The target is the 5'-3' exonuclease domain of the 5'-3' exonuclease from Aquifex aeolicus.

Target sequence: VEPQKIPDYLALVGDKVDNVPGIEGVGPKTAINILKKYGSVENILKNWEKFQREFPRAKKEDLELSYKLVKLYTDLDIELSEEDLKIKRPD

Starting minibinder: QSLPEREYRRMARIGEAFRREGELDLFREEGRAYRDAIAEALPESRRREAREFFSEMLDRILAQ

Computed backbone of the complex, before any changes:
Amino acid sequence: VEPQKIPDYLALVGDKVDNVPGIEGVGPKTAINILKKYGSVENILKNWEKFQREFPRAKKEDLELSYKLVKLYTDLDIELSEEDLKIKRPD
Amino acid sequence: QSLPEREYRRMARIGEAFRREGELDLFREEGRAYRDAIAEALPESRRREAREFFSEMLDRILAQ
């Protein structure tokens, strides 16, 4: 199964609303180009030395944390959707 | 705070960013893949509703 690029995009850019830090200096244009070149966050992490030469201020720990938060956020949204149905029952 | 409104706002921000970079076709492709992945994570009884919701959401974003 191919990685989903939407979560990887968010991990690169960050998301202030959900406290996802992203990679310093990486905005929407840069993130799209990075994903076209590397395909996925997993490939970036596997090729970190090459990536860091292109983006010297990037910290591997920031990308790892951001990806974990995005994945956790997605799982939480699924759980909240099911809970919303339960909460909206009549008294 | 409902999932539909929160998801719409987030996807609309991403779609606008891709539109500004001339990558709206890529956004369409990846948005559909994301829809399918989310639907598969839900119970089977909810999958049709989820696909319909995400499909309508993506259509609205792509239209403007």

Every structure and binding effect we discuss is a computer prediction, not a measurement.

We begin with R6K, in the binder's first helix, where the arginine forms salt bridges with target D18 and D77. Predicted binding is about the same, so we keep the starting design. Lysine reaches the same aspartates, which suggests that either positive side chain can serve this acidic patch.

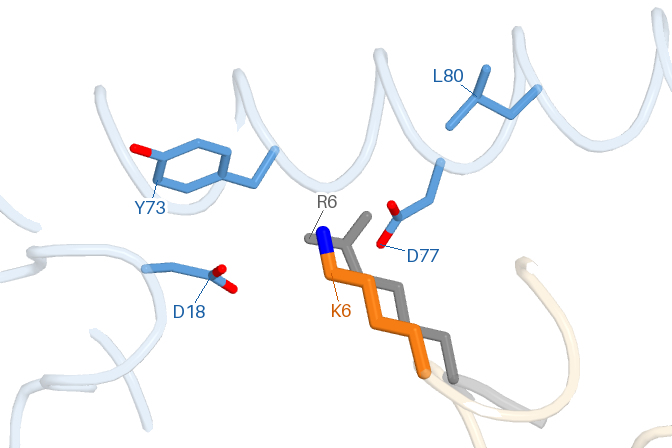
R6K beside target D18, Y73, D77 and L80, with the old side chain gray, the new one orange and target residues blue. Here and below, any dashes link polar atoms that lie close in one sampled model; the text counts only contacts that most of the models share.

Further along that helix comes I14V. The isoleucine rests against a hydrophobic patch formed by target I6, Y9 and L10. This mutant is a better predicted binder and becomes the best design so far. Valine touches the same residues, and binder M11 now meets target I6 as well. Perhaps trimming the side chain lets the helix settle more comfortably while keeping the patch covered.

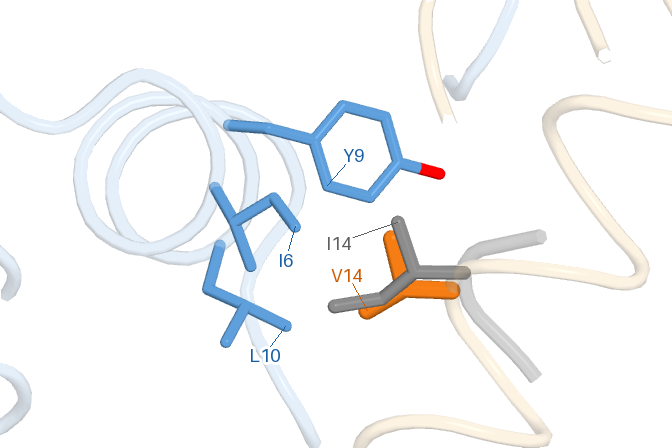
I14V with target I6, Y9 and L10.

With V14 in place, we try R6N. In this design the arginine pairs with target D77. The substitution is expected to hurt. Asparagine finds no lasting contact, although the binder's first residues reach target I87. Since lysine was tolerated, the position seems to need length, positive charge or both, and asparagine offers neither.

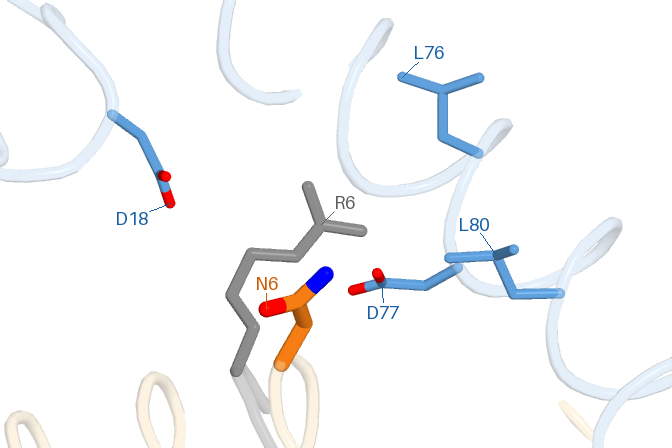
R6N near target D18, L76, D77 and L80.

R13W replaces another first-helix arginine, which makes a salt bridge to target D15 and leans on V17. We get a poorer predicted binder. Tryptophan lies against target L10 and V13 instead, while binder V14 loses target L10 and binder A17 loses target P28. The bulky ring probably costs a useful charge pair and disturbs its neighbors' fit too.

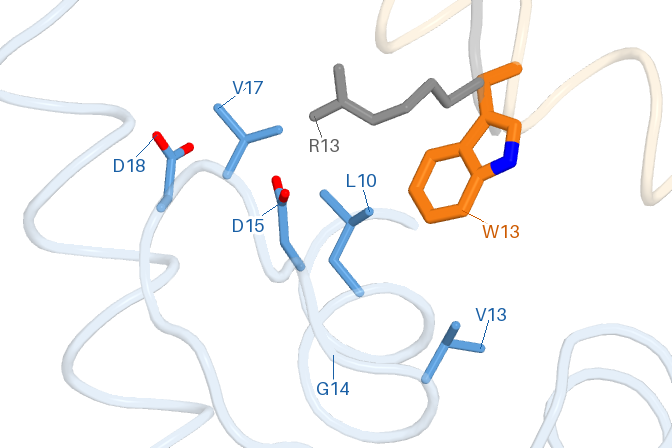
R13W among target L10, V13, G14, D15, V17 and D18.

Now to the third helix and R46K, where the arginine sits against target L85. Expected binding hardly moves, and arginine stays. Lysine still touches L85, adds target K86 and donates a hydrogen bond to the backbone of target E82. Apparently one long, positive side chain can stand in for another, and the added contacts bring no clear advantage.

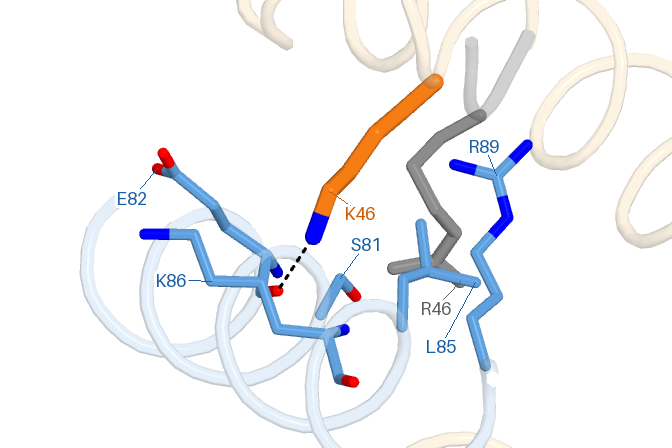
R46K with target S81, E82, L85, K86 and R89.

In the second helix, E30A shortens a glutamate that lies along target K5 and I6. Compared with the best design so far, this is a poorer predicted binder. Alanine touches target Q4 and I6, and the binder shifts, with its A37 leaving target Q4 and its A41 leaving target I78. The body of the glutamate may be a support that sets how this helix sits.

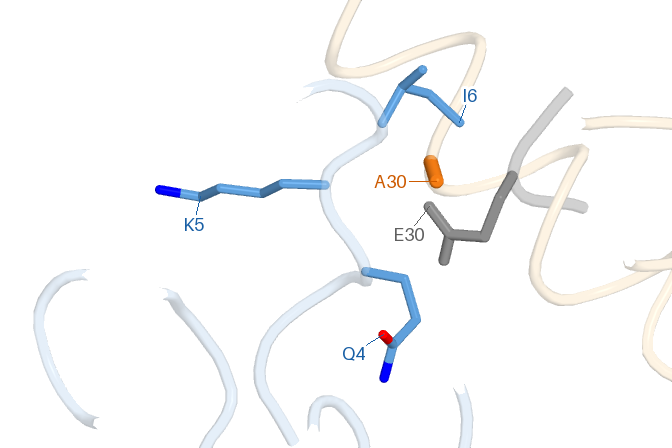
E30A beside target Q4, K5 and I6.

E7N removes a negative charge from the first helix, close to the likewise negative target D77. It is expected to make little difference, and we do not carry it forward. Asparagine forms a hydrogen bond with target S81. Relieving repulsion and adding a hydrogen bond both sound favorable, so the contacts do not explain the flat result.

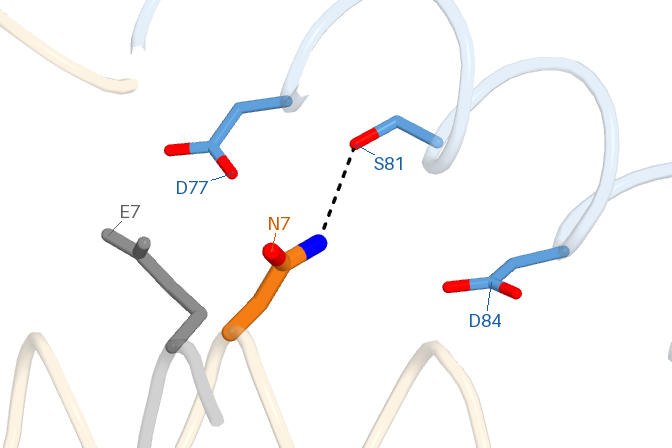
E7N near target D77, S81 and D84.

Next is F18M, late in the first helix, where the ring nestles against target Y9 and I32. This mutant is probably a poorer predicted binder, though there is some doubt, and we keep phenylalanine. Methionine holds on to Y9 but loses I32. A slim, flexible chain may span this hydrophobic surface less fully than a ring.

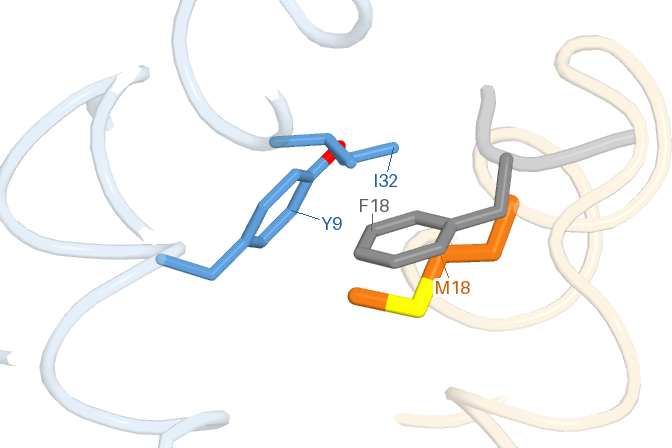
F18M with target Y9 and I32.

M11F makes the opposite exchange, at a first-helix methionine that touches target I6. We expect this one to hurt binding. Phenylalanine still reaches I6, but the binder moves, its R10 loses the salt bridge to target D77, and its I38 parts from target I78. The rigid ring likely cannot fit where methionine does without displacing the binder.

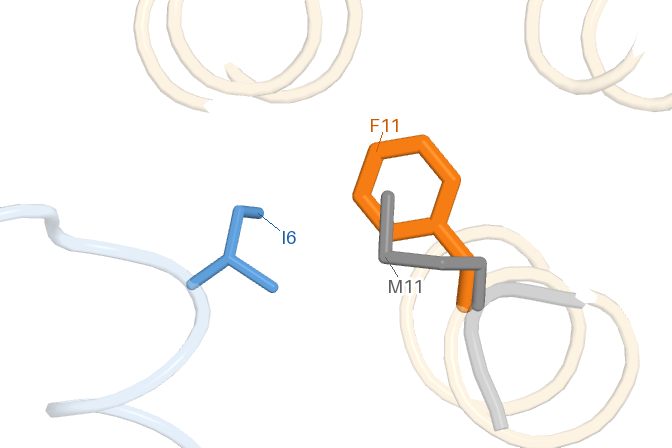
M11F beside target I6.

Y34F removes just a hydroxyl group from the second helix, where the tyrosine lies against target P7. The result is a far poorer predicted binder, with no reliable placement on the target and so no new contacts to read. The hydroxyl may supply an important polar interaction, but the contact with P7 alone does not explain so large a loss.

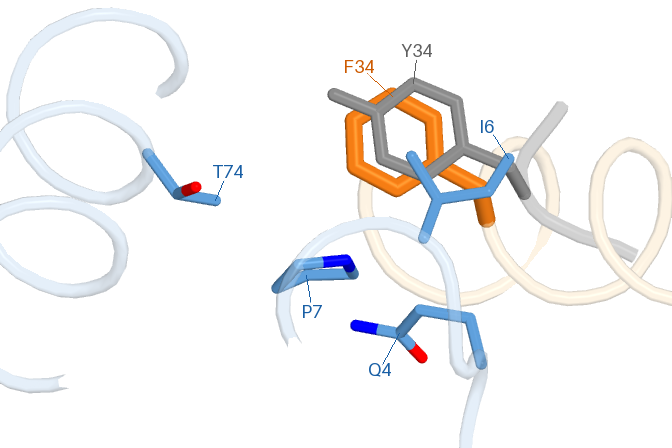
Y34F with target Q4, I6, P7 and T74.

Back in the third helix, E49L replaces a glutamate that only grazes target L85. The substitution is expected to help, and it joins I14V in the best design so far. Leucine settles against target E82 and L85. Nearby, binder F53 meets target I87, and binder R46 forms a hydrogen bond to the backbone of target L80. A nonpolar side chain plausibly suits L85 better, and it also avoids putting a negative charge beside E82.

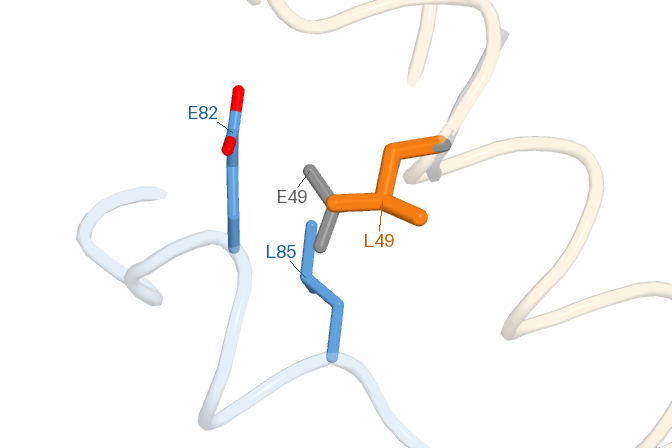
E49L beside target E82 and L85, with the old binder superimposed on the new pose.

On that background we try E30F. Here the glutamate lies along target K5 and I6 and makes a hydrogen bond to the K5 backbone. Predicted binding is essentially unchanged, so glutamate remains. Phenylalanine gives up the hydrogen bond, but still covers both residues and reaches target L35. The charge therefore seems dispensable if a large side chain fills the space.

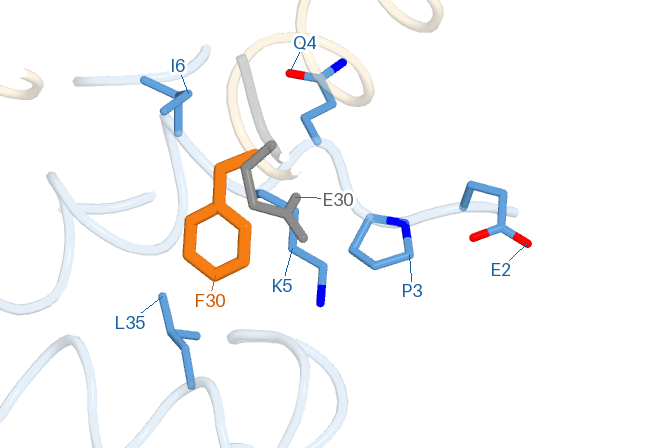
E30F among target E2, P3, Q4, K5, I6 and L35.

E56Y changes a third-helix glutamate that rests on target I87. This substitution is expected to hurt. Yet tyrosine lies along target I87, K88 and R89, with hydrogen bonds to their backbone. Binder R46 trades its bond to target L80 for one to I78, but the contacts give no clear explanation. A richer set of contacts need not mean a better design.

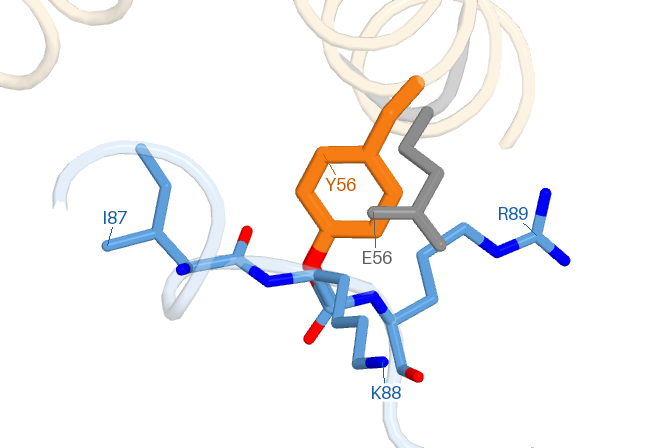
E56Y with target I87, K88 and R89.

With E30T, a short, branched residue replaces the glutamate that runs along target K5 and I6 and bonds to the K5 backbone. The mutant comes out a poorer predicted binder. Threonine touches target P3, Q4 and I6, and the binder slides, separating its Y34 from target T74 and its A37 from target Q4. Alanine and threonine both lose K5 and shift the binder, whereas phenylalanine keeps that contact, so reach is probably what matters here.

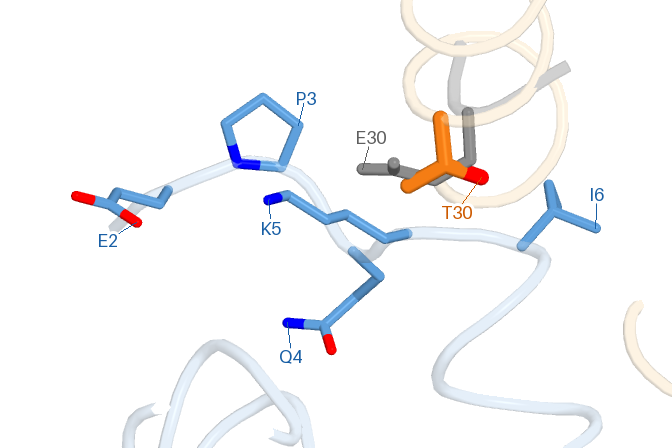
E30T among target E2, P3, Q4, K5 and I6.

We meet F18M again, now with L49 in the binder and the ring still against target Y9 and I32. This time the expected effect is about neutral, and phenylalanine stays. Methionine again keeps only Y9, and the contacts do not show why that is better tolerated here. Taken together, these mutants suggest at most a modest preference for the ring.

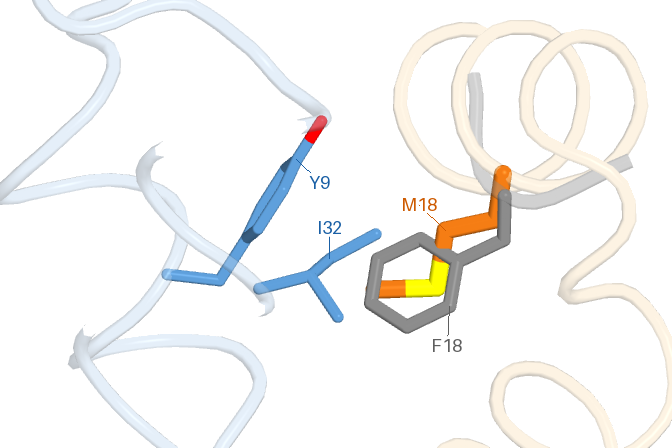
F18M in the L49 binder, with target Y9 and I32.

R46E reverses a charge in the third helix, where the arginine now touches target L80 and donates a hydrogen bond to its backbone. A poorer predicted binder results. Glutamate scarcely reaches L80, and binder F53 loses target L85 and I87. Arginine and lysine can both donate to a backbone carbonyl, which a charged glutamate cannot, and this acidic stretch of the target may also repel it.

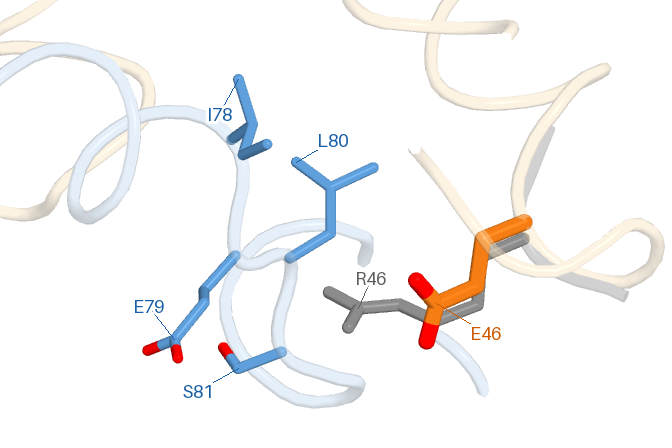
R46E near target I78, E79, L80 and S81.

E7A cuts back the first-helix glutamate, which in this design touches target D77, acid against acid. It is expected to help slightly, and we adopt it into the best design so far. Alanine just brushes target D77 and L80. The binder shifts, giving its R10 a salt bridge to target D18 and its Y34 a backbone hydrogen bond to target Q4, while its R46 loses the bond to target L80. Removing repulsion may contribute, but asparagine did that on an earlier background without benefit, so small size or the new seating may matter too.

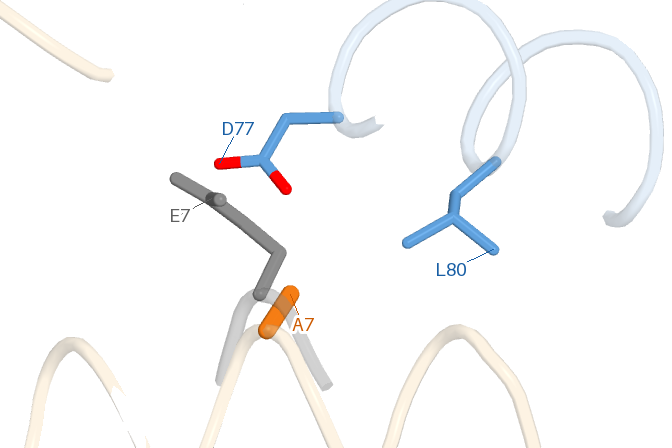
E7A beside target D77 and L80.

A41I enlarges a second-helix alanine that sits against target I78. The mutant is neither a better nor a poorer predicted binder, so we retain alanine. Isoleucine touches the same residue, and neighboring binder L42 moves from target E82 to I78. There appears to be room for more bulk, but little to gain from it.

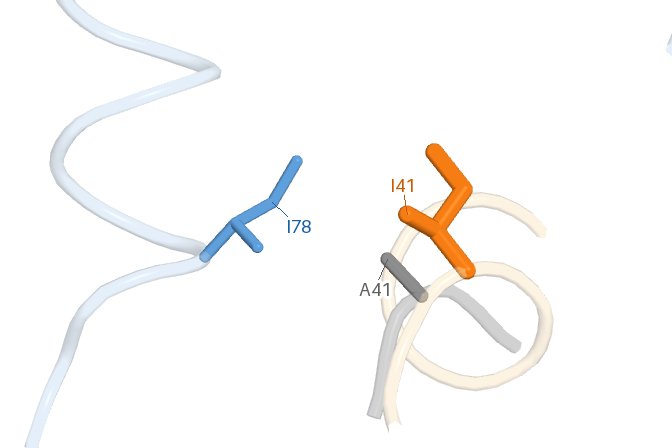
A41I with target I78.

The best design overall combines I14V, E49L and E7A. It is a far better predicted binder than the starting design, and confidence in its modelled interface is moderate.

Final sequence: QSLPERAYRRMARVGEAFRREGELDLFREEGRAYRDAIAEALPESRRRLAREFFSEMLDRILAQ

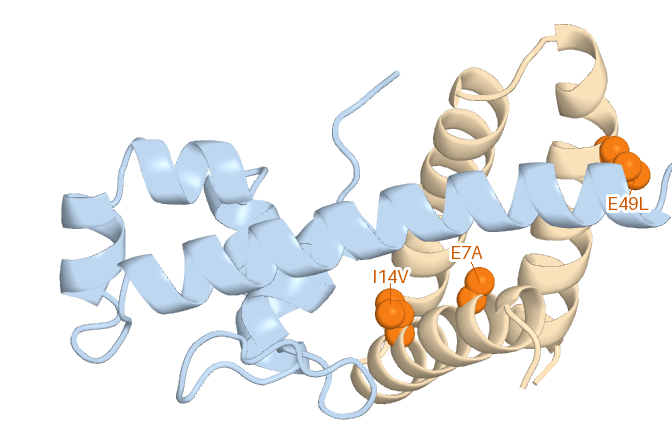
The whole final complex, with the target pale blue, the binder pale orange and the side chains from E7A, I14V and E49L as orange spheres.

So what does this target want from a binder? The predictions favor closely fitted nonpolar side chains over target I6, Y9, L10 and I32: on the binder, a compact valine at 14, a flexible methionine at 11 and, less firmly, phenylalanine at 18. They also favor leucine at binder position 49, against target L85. Tyrosine at 34 looks especially important. In the final model it rests on target P7 and forms a hydrogen bond with target D77, a possible role for its hydroxyl. Binder position 30 does best with enough reach to cover target K5 and I6, as glutamate or phenylalanine has.

Around that core, the predictions favor long, positive side chains. Binder R10 and R13 serve the acidic patch of target D15, D18 and D77, and either arginine or lysine suits binder positions 6 and 46, although R6 has no steady contact in the final model. Alanine has a slight edge at binder position 7.

The changes they argue against are shortening binder positions 6 or 30, placing an acid at 46, removing the hydroxyl at 34, and introducing the aromatic rings tried at 11, 13 and 56, even where a ring appears to touch more of the target.